Sequence changes in a nanobody modeled against a DUF192 domain-containing protein

The target is a DUF192 domain-containing protein from Clostridia, and the binder is a nanobody of 124 residues. Both the complexes and the binding outcomes described here are computed from models, not measured. Residues are numbered sequentially along each chain as shown.

Target sequence: MKVTNLANGKTVAEKVSVAKSFLKRAKGLLFSPPLKENRGLWIEPCNAVHTFFMSYDIDVIFLSENCEVLHIIESMKPWKISKIVPESKAVLELPAGTAKRIPINIGDRFRLLSEDEQTN

Starting nanobody: QVQLQESGGGLVQAGGSLRLSCAASGRTSSLHMVGWFRQAPGKEREFVATVIGEPDTIVYADFVKGRFTLSRDNAKNMVYLQMNSLKPEDTAVYYCGAAVGGRSFATTEIYAYWGQGTQVTVSS

Structure prediction before any mutation:
């Protein structure tokens, strides 16, 4: 899944893994791979995250039901717990520094694109 | 399979205290989080507190504001919620939930196992 920022037309991540099923949500904690450049993890439903068992920083983007950015944690350290963002329906986790580089700001809206749309 | 059983609910006057207990049985070694949610009539189940991982890390909802204390006794497979300075708005059915993993902690969907609930009623 590709994610773009509609505020500036820039790509947020080229290949985002989606954790919507109970099984994917349950497994992610124990064997979460390092986030690589141009990749991300979309967690839904989600309004708070923790970074237990991680060994690297991530950017954490809290999104409304309409994919509007509600809150941003830049460079969230391992072994931390986020605040609860009550209106958040999904979280996009990105490599640390992504939110500054794109950029991503509160109030921006994201567009999600299938892999078929990305290739042609 | 994991089974959860809540106890300790009841009727108490405003300003009073209750201690809720959650007994876990079955395949409890797979549990990563055990926590409490509550549901008032006509409302959705809302997050109260949870304990995550090893060593125990405890997270509270903002409305708790130091009034509740969560603790875990791993030897007995018990999780306790000590509720002090109770208010009428704390009246709800309190549910114990448990999760085997995940990156979220404050939404019901991550919790695979639930107890039947225990009623807490706080009179003014």
């Amino acid at each position: 899944m590709k994610v773009t920022n509609l505020a500036n037309g820039k790509t947020v991540a080229e290949k985002v893994s989606v954790a919507k099923s109970f099984l994917k949500r349950a497994k992610g904690l124990l064997f979460s791979p390092p986030l690589k450049e141009n990749r991300g993890l979309w967690i839904e439903p989600c309004n708070a995250v923790h970074t237990f068992f991680m060994s690297y920083d991530i950017d954490v983007i809290f999104l409304s039901e309409n994919c509007e950015v509600l809150h941003i944690i830049e460079s969230m350290k391992p072994w931390k717990i986020s605040k609860i963002v009550p209106e958040s329906k999904a979280v996009l986790e990105l490599p640390a520094g992504t939110a500054k580089r794109i950029p991503i700001n509160i109030g921006d809206r994201f567009r999600l694109l299938s892999e078929d749309e990305q290739t042609n | 399979q994991v089974q959860l059983q809540e106890s300790g609910g009841g009727l108490v006057q405003a300003g009073g205290s209750l201690r809720l207990s959650c007994a876990a049985s079955g395949r409890t070694s797979s549990l990563h989080m055990v926590g409490w949610f509550r549901q008032a009539p006509g409302k959705e189940r809302e997050f109260v507190a949870t304990v995550i991982g090893e060593p125990d890390t405890i997270v509270y909802a903002d409305f708790v504001k130091g009034r509740f204390t969560l603790s875990r006794d791993n030897a007995k497979n018990m999780v306790y919620l000590q509720m002090n300075s109770l208010k009428p708005e704390d009246t709800a059915v309190y549910y114990c939930g448990a999760a085997v993993g995940g990156r979220s902690f404050a939404t019901t969907e991550i919790y695979a196992y639930w107890g039947q609930g225990t009623q807490v009623t706080v009179s003014s």

In the starting model, the third binder loop (CDR3) supplies most of the interface. Binder Arg103 forms a salt bridge with target Glu93, hydrogen bonds with target His50, and contacts with target Leu29, Ile43 and Met54. Binder Phe105 lies against target Ala48, Val49, Ile81 and Ile84, and the backbone of binder Gly102 hydrogen-bonds to target Ala26 and His50. Further along the loop, Ile110 touches target Arg25 and Ala112 touches target Phe22. The second loop (CDR2) adds Ile52, Thr57 and Val59, which face target His50, Phe52 and Ile81. Each design below is compared with the parent sequence, meaning the best design so far.

The first design combines Gly102 to Glu, Phe105 to Ile, Ala106 to Ile and Ile110 to Thr. It is predicted to bind far worse, and the parent sequence stands. The model no longer places these residues reliably, so only the old contacts can be read: the Gly102 backbone bonds, Phe105 in its nonpolar patch, Ala106 on target Ile84 and Ile110 on target Arg25. Loss of the aromatic ring at 105 may contribute, but the four changes cannot be separated.

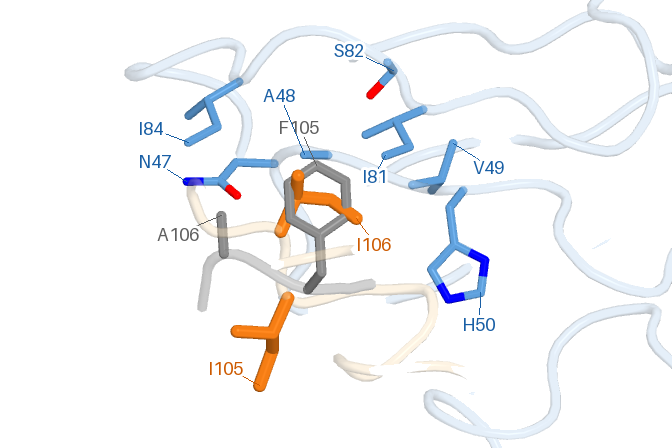
Binder changes Ala106 to Ile and Phe105 to Ile near target Ala48, Val49, Ile81 and Ile84, with old side chains gray, new ones orange and target residues blue. Throughout, dashed lines are the polar contacts of just the one model drawn; a bond that most other predictions lack is treated as absent in the text.

A single change, Arg103 to Leu, defines the next design. The calculation strongly disfavors it, and Arg103 is kept. Leucine has no charge to pair with target Glu93 and no polar group to hydrogen-bond with target His50, which probably accounts for much of the large loss. The variant has no dependable modeled interface to compare.

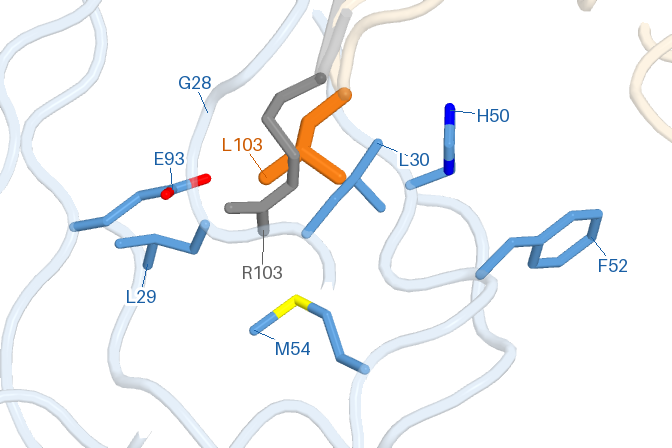
Binder change Arg103 to Leu, with target Leu29, His50, Met54 and Glu93 among the residues drawn.

Two changes come together in the following design: Ile52 to Val in CDR2 and Phe105 to Gly in CDR3. Predicted affinity decreases greatly, and neither change is carried forward. In the parent sequence, Ile52 touches target His50 and Phe52, while Phe105 covers target Ala48, Val49, Ile81 and Ile84. Glycine has no side chain to cover that patch, a likely contributor, although the pairing leaves the share of each change open.

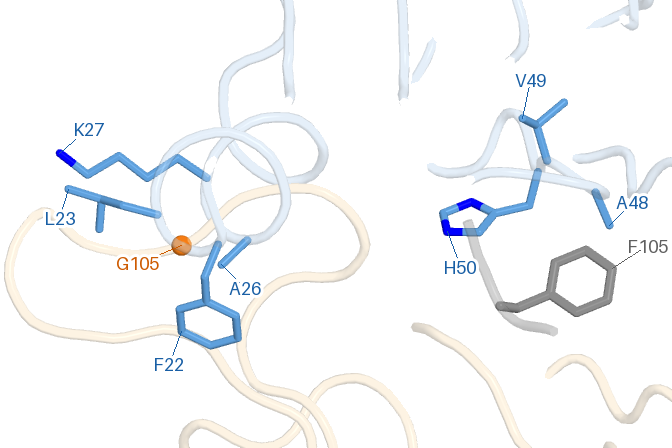
Binder change Phe105 to Gly, laid onto the earlier design's pose, near target Ala48, Val49 and His50.

Another design takes Val100 to Tyr, Gly101 to Ala, Arg103 to Gln and Thr107 to Ile. This combination is predicted to be severely damaging, so the parent sequence is unchanged. Val100 and Gly101 make only slight contact with the target and Thr107 rests on target Cys46, whereas Arg103 holds the salt bridge to target Glu93. Glutamine is polar but uncharged and cannot keep that salt bridge, which may explain part of the result; the other three changes remain unresolved.

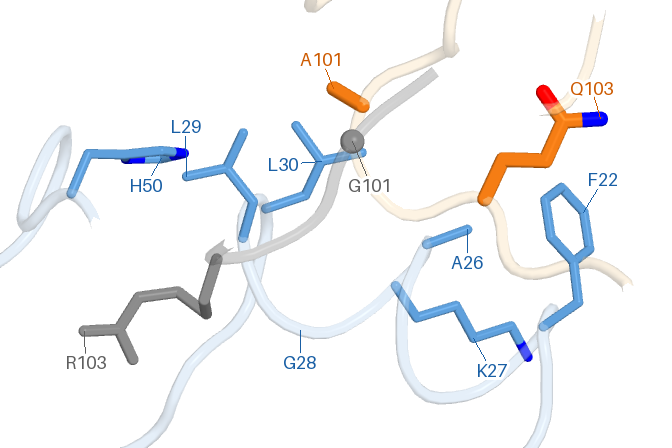
Binder changes Arg103 to Gln and Gly101 to Ala, laid onto the earlier design's pose, near target Ala26, Leu29 and His50.

In CDR2, Pro55 to Val is tested alone. It is predicted to improve binding and becomes part of the parent sequence. Pro55 has no steady contact with the target, while Val55 reaches target Phe52, Phe53 and Trp79. A nonpolar side chain plausibly suits this aromatic cluster. Neighboring Glu54 also gains contact with target Phe53, although His32 loses its contact there and Thr57 loses target Ile81.

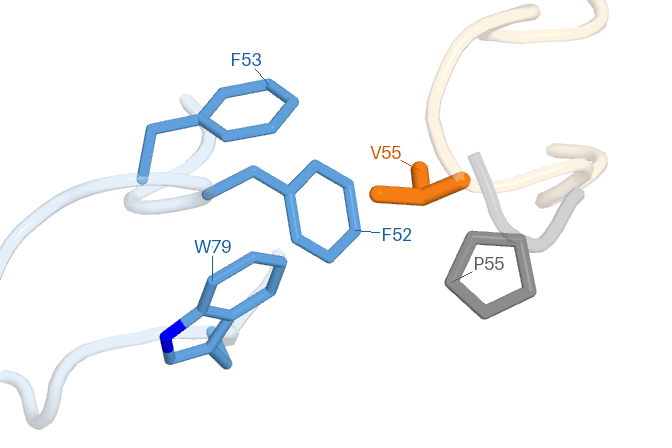
Binder change Pro55 to Val, with target Phe52, Phe53 and Trp79.

Ala112 to Leu, near the end of CDR3, is the sole change in the next design. The calculation finds it about equal to the parent sequence, and it is not adopted here. Both side chains touch target Phe22, so the larger one adds no new partner. The backbone hydrogen bond between binder Gly102 and target Ala26 disappears from the model, which may offset any benefit of added nonpolar surface.

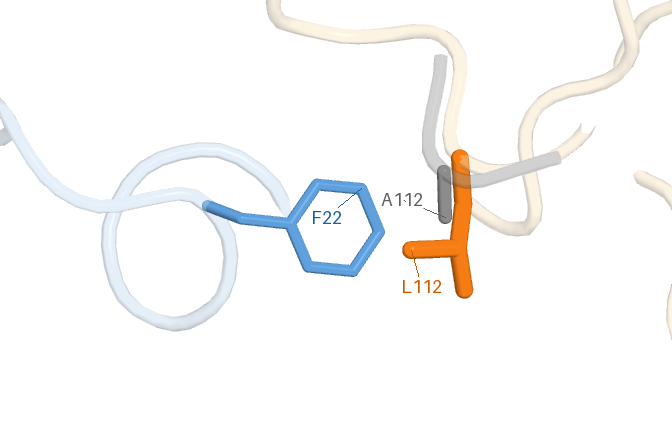
Binder change Ala112 to Leu, with target Phe22.

The same Ala112 to Leu change then appears together with Ile110 to Asp. Predicted affinity increases, and both changes are carried forward. Asp110 forms a salt bridge with target Arg25, where Ile110 had offered only nonpolar contact; Leu112 stays on target Phe22. Because Leu112 alone is about neutral in the same parent sequence, the gain appears to depend on Asp110, and opposite charges are a reasonable explanation.

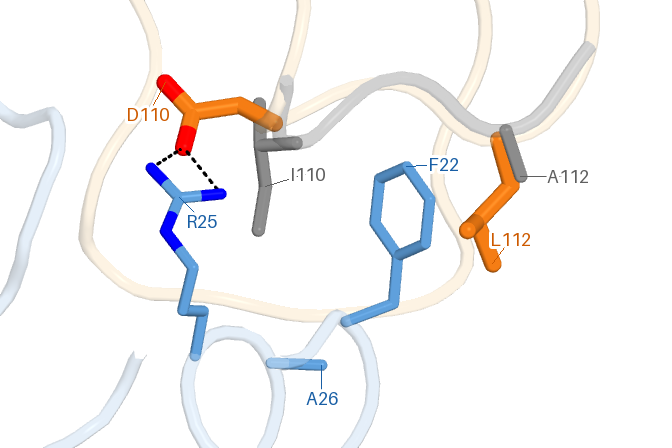
Binder changes Ile110 to Asp and Ala112 to Leu, with target Phe22, Arg25 and Ala26.

A design spread over two loops and CDR1 carries His32 to Tyr, Ile52 to Asn, Gly101 to Leu and Tyr111 to His. It is predicted to bind far worse and is set aside. Ile52 is the only one of the four with substantial contacts beforehand, on target His50 and Phe52; the others touch the target lightly. Polar asparagine is probably a poorer match for target Phe52, but the combination does not show which change matters most, and the variant's own contacts are not reliably modeled.

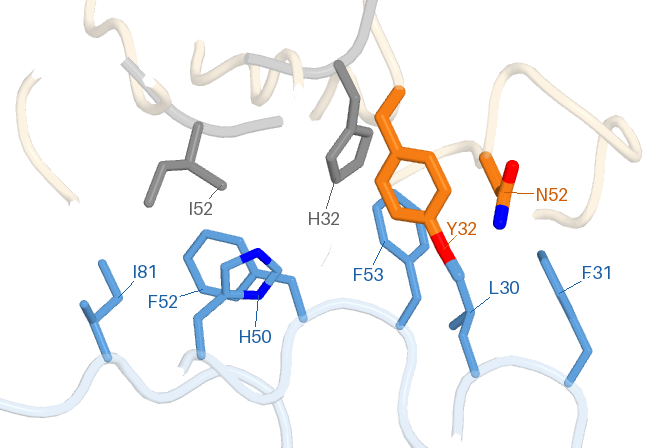
Binder changes His32 to Tyr and Ile52 to Asn, with target His50, Phe52 and Phe53 among the residues drawn.

Position 112 is revisited with Leu112 to Tyr. The change is predicted to be tolerated, with binding about the same, and Leu112 remains in the parent sequence. Tyrosine keeps the contact with target Phe22, which suggests that either a nonpolar or an aromatic side chain can serve there.

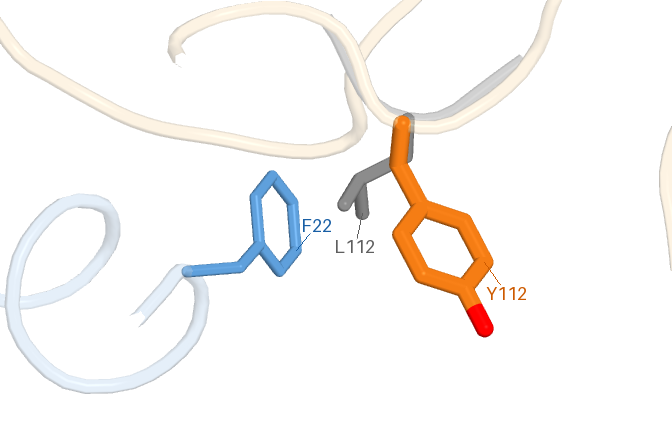
Binder change Leu112 to Tyr, with target Phe22.

Ser104 to Tyr, in the middle of CDR3, is examined by itself. The calculation favors it, and Tyr104 enters the parent sequence. Ser104 only grazes its surroundings, whereas Tyr104 contacts target Arg25, Ile43, Cys46, Val49 and Glu93 and adds a hydrogen bond to Glu93. Its larger aromatic surface and its hydroxyl group together offer a plausible reason for the gain, despite the loss of contact between binder Thr57 and target Ile81.

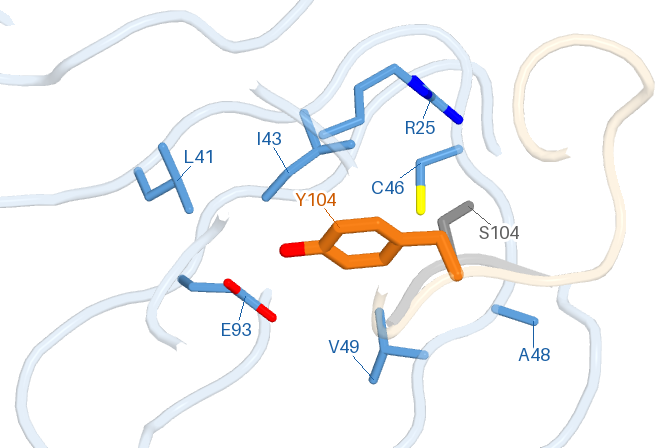
Binder change Ser104 to Tyr, with target Arg25, Ile43, Cys46, Val49 and Glu93 among the residues drawn.

The following design joins His32 to Phe, Thr57 to Ile, Val100 to Ile and Tyr104 to Thr. Predicted affinity falls sharply, and all four changes are dropped. Phe32 gains firmer contact with target His50 and Phe53, and Ile57 stays on target Phe52. Against this, Ile100 loses target Phe22, and Thr104 keeps only target Ile43 and Cys46, without the hydrogen bond to Glu93. The smaller side chain at 104 is a likely contributor, not a proven sole cause.

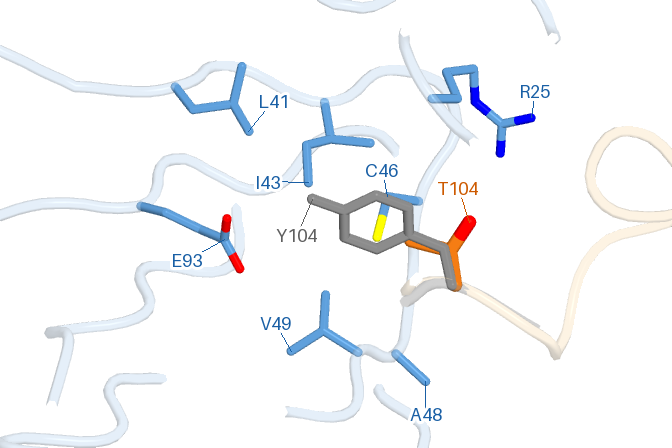
Binder change Tyr104 to Thr, with target Arg25, Ile43, Cys46, Val49 and Glu93 among the residues drawn.

Gly102 to Arg places a long, charged side chain in CDR3. It is predicted to impair binding, so Gly102 stays. The backbone hydrogen bond to target His50 survives and Arg102 even gains contact with target Leu30, so the listed contacts do not explain the loss. The bulk of arginine in place of glycine may carry a cost that they do not show.

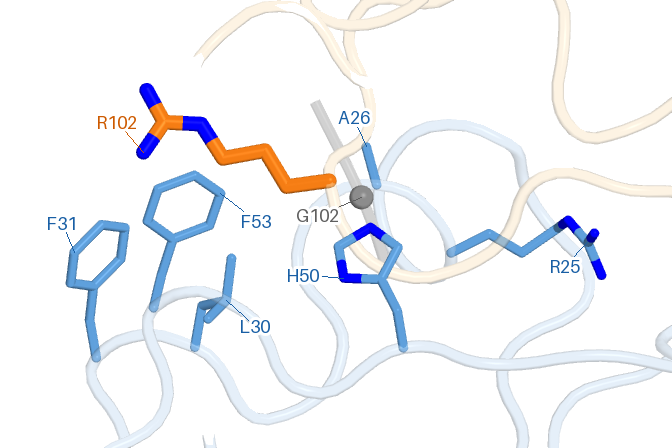
Binder change Gly102 to Arg, with target Ala26, Leu30 and His50 among the residues drawn.

At the neighboring position, Arg103 to Asn is tried alone. Binding is predicted to be worse, and Arg103 is retained. Asn103 preserves the hydrogen bonds with target His50 and the contact with Leu30, but loses target Met54 and the salt bridge to Glu93. The shorter, uncharged side chain therefore gives a reasonable account of the loss.

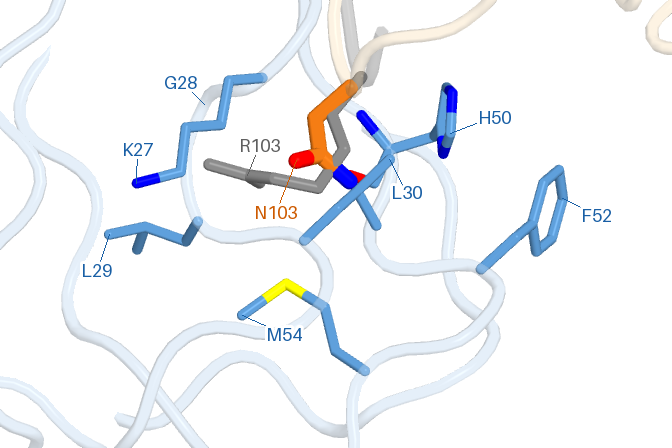
Binder change Arg103 to Asn, with target Leu30, His50 and Met54 among the residues drawn.

Four changes make up the next design: Thr57 to Ile and Val59 to Ile in CDR2, with Val100 to Pro and Glu109 to Val in CDR3. Together they are predicted to be advantageous, and all four join the parent sequence. Ile57, Ile59 and Pro100 keep their predecessors' contacts with target Phe52, Ile81 and Phe22 respectively. Val109 remains on target Pro45 and adds Arg25. Greater nonpolar surface in CDR2 may help, but the gain belongs to the group.

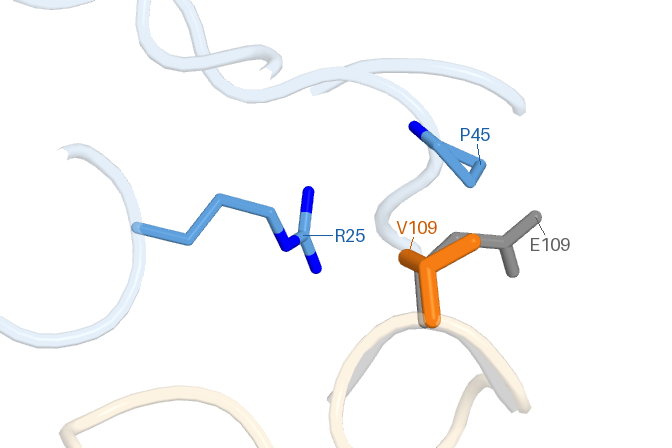
Binder change Glu109 to Val, with target Arg25 and Pro45.

Gly102 to Lys and Tyr104 to Phe are paired in another design. The calculation disfavors the pair by a large margin, and the parent sequence keeps Gly102 and Tyr104. Phenylalanine retains the ring but lacks the hydroxyl needed for the hydrogen bond to target Glu93, while lysine brings length and charge to position 102. Either could contribute; without a reliable interface for the variant, the two cannot be told apart.

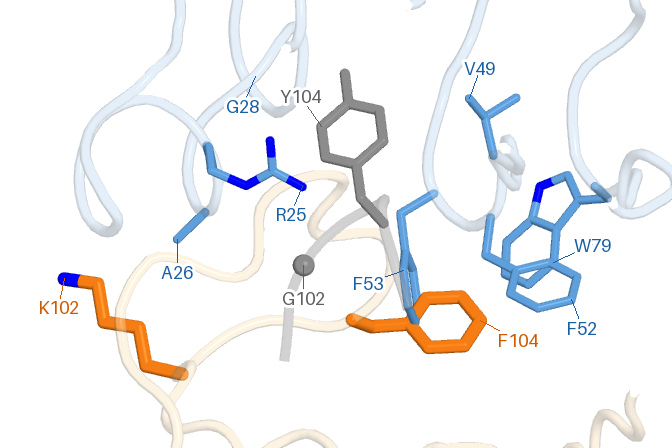
Binder changes Tyr104 to Phe and Gly102 to Lys, laid onto the earlier design's pose, with target Arg25, Ala26 and Val49 among the residues drawn.

Asp110 to Phe exchanges a charged side chain for an aromatic one. Predicted binding is essentially unchanged, and Asp110 is kept. The salt bridge to target Arg25 vanishes, but Phe110 contacts Arg25, Ile43 and Cys46 instead. This broader contact plausibly compensates for the lost charge pairing.

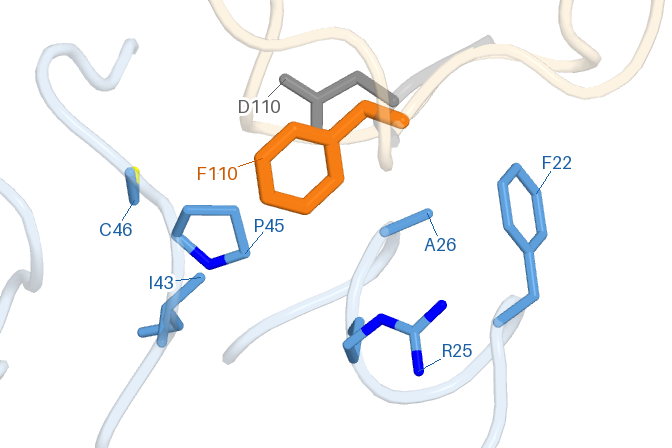
Binder change Asp110 to Phe, with target Arg25, Ile43 and Cys46 among the residues drawn.

With Leu112 to Ser, position 112 receives a small polar side chain. The design is predicted to bind worse, and Leu112 stays. Ser112 still touches target Phe22, but probably offers it less nonpolar surface. The model also loses CDR2 contacts: Ile52 and Val55 with target Phe52, and Glu54 with target Phe53. Why a change at 112 accompanies those losses is not clear from the contacts.

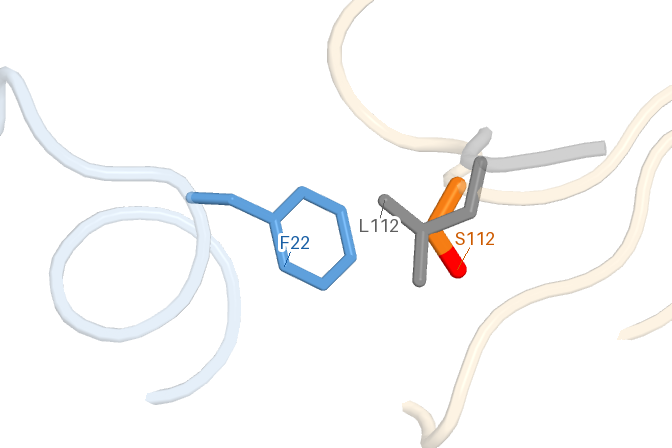
Binder change Leu112 to Ser, with target Phe22.

The last design makes Val109 to Ala. It is predicted to bind about as well as the parent sequence, which therefore remains in place. Ala109 keeps target Pro45 but gives up Arg25, while Thr107 gains contact with target Cys46. The smaller nonpolar side chain appears sufficient here.

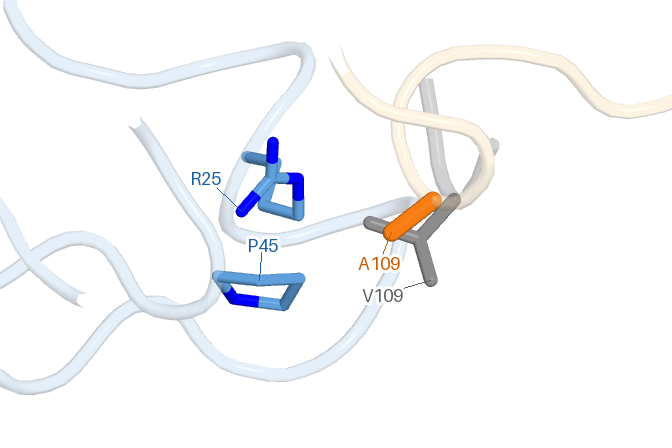
Binder change Val109 to Ala, with target Arg25 and Pro45.

The best design overall is thus the parent sequence that carries Pro55 to Val, Thr57 to Ile, Val59 to Ile, Val100 to Pro, Ser104 to Tyr, Glu109 to Val, Ile110 to Asp and Ala112 to Leu. It is predicted to bind far better than the starting nanobody.

Final nanobody: QVQLQESGGGLVQAGGSLRLSCAASGRTSSLHMVGWFRQAPGKEREFVATVIGEVDIIIYADFVKGRFTLSRDNAKNMVYLQMNSLKPEDTAVYYCGAAPGGRYFATTVDYLYWGQGTQVTVSS

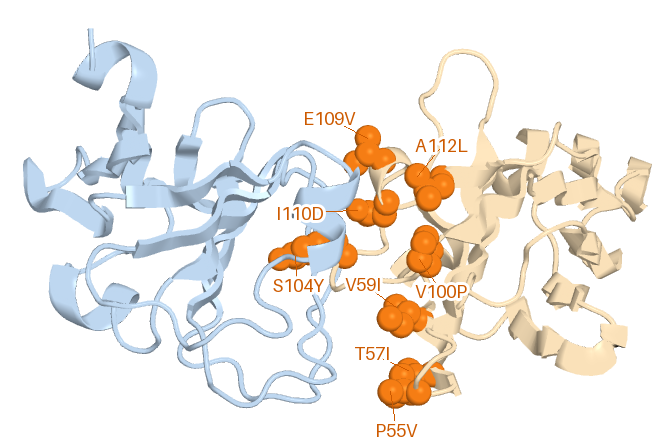
The whole final complex, with the target pale blue, the binder pale orange and the side chains that differ from the start shown as orange spheres.

Taken together, the predictions favor a binder whose CDR3 meets both the polar and the nonpolar features of this target. At position 103 they favor arginine, which pairs with target Glu93 and bonds to His50: leucine and asparagine are each worse alone, and glutamine fails within a group. At 104 they favor tyrosine over serine; threonine and phenylalanine appear only in losing combinations, so the value of the hydroxyl is likely but not isolated. Glycine is the safest choice at 102, since arginine alone is worse and glutamate and lysine occur in designs that lose heavily. Phenylalanine at 105 suits the nonpolar patch around target Ala48, Val49 and Ile81, although its replacements were never tested alone.

Around the edge, position 110 can use either aspartate, for target Arg25, or a broad aromatic ring. Position 112 accepts alanine, leucine or tyrosine against target Phe22, but serine is disfavored. Valine and alanine serve about equally at 109. In CDR2, valine at 55 is favored beside target Phe52, Phe53 and Trp79, and isoleucine at 52 is worth keeping, with the caution that its replacements came only in groups. Isoleucine at 57 and 59 and proline at 100 belong to a favorable set, but their separate contributions are unknown. The main things to avoid, on these predictions, are losing the charge at 103, adding bulk at 102 and placing a small polar side chain at 112.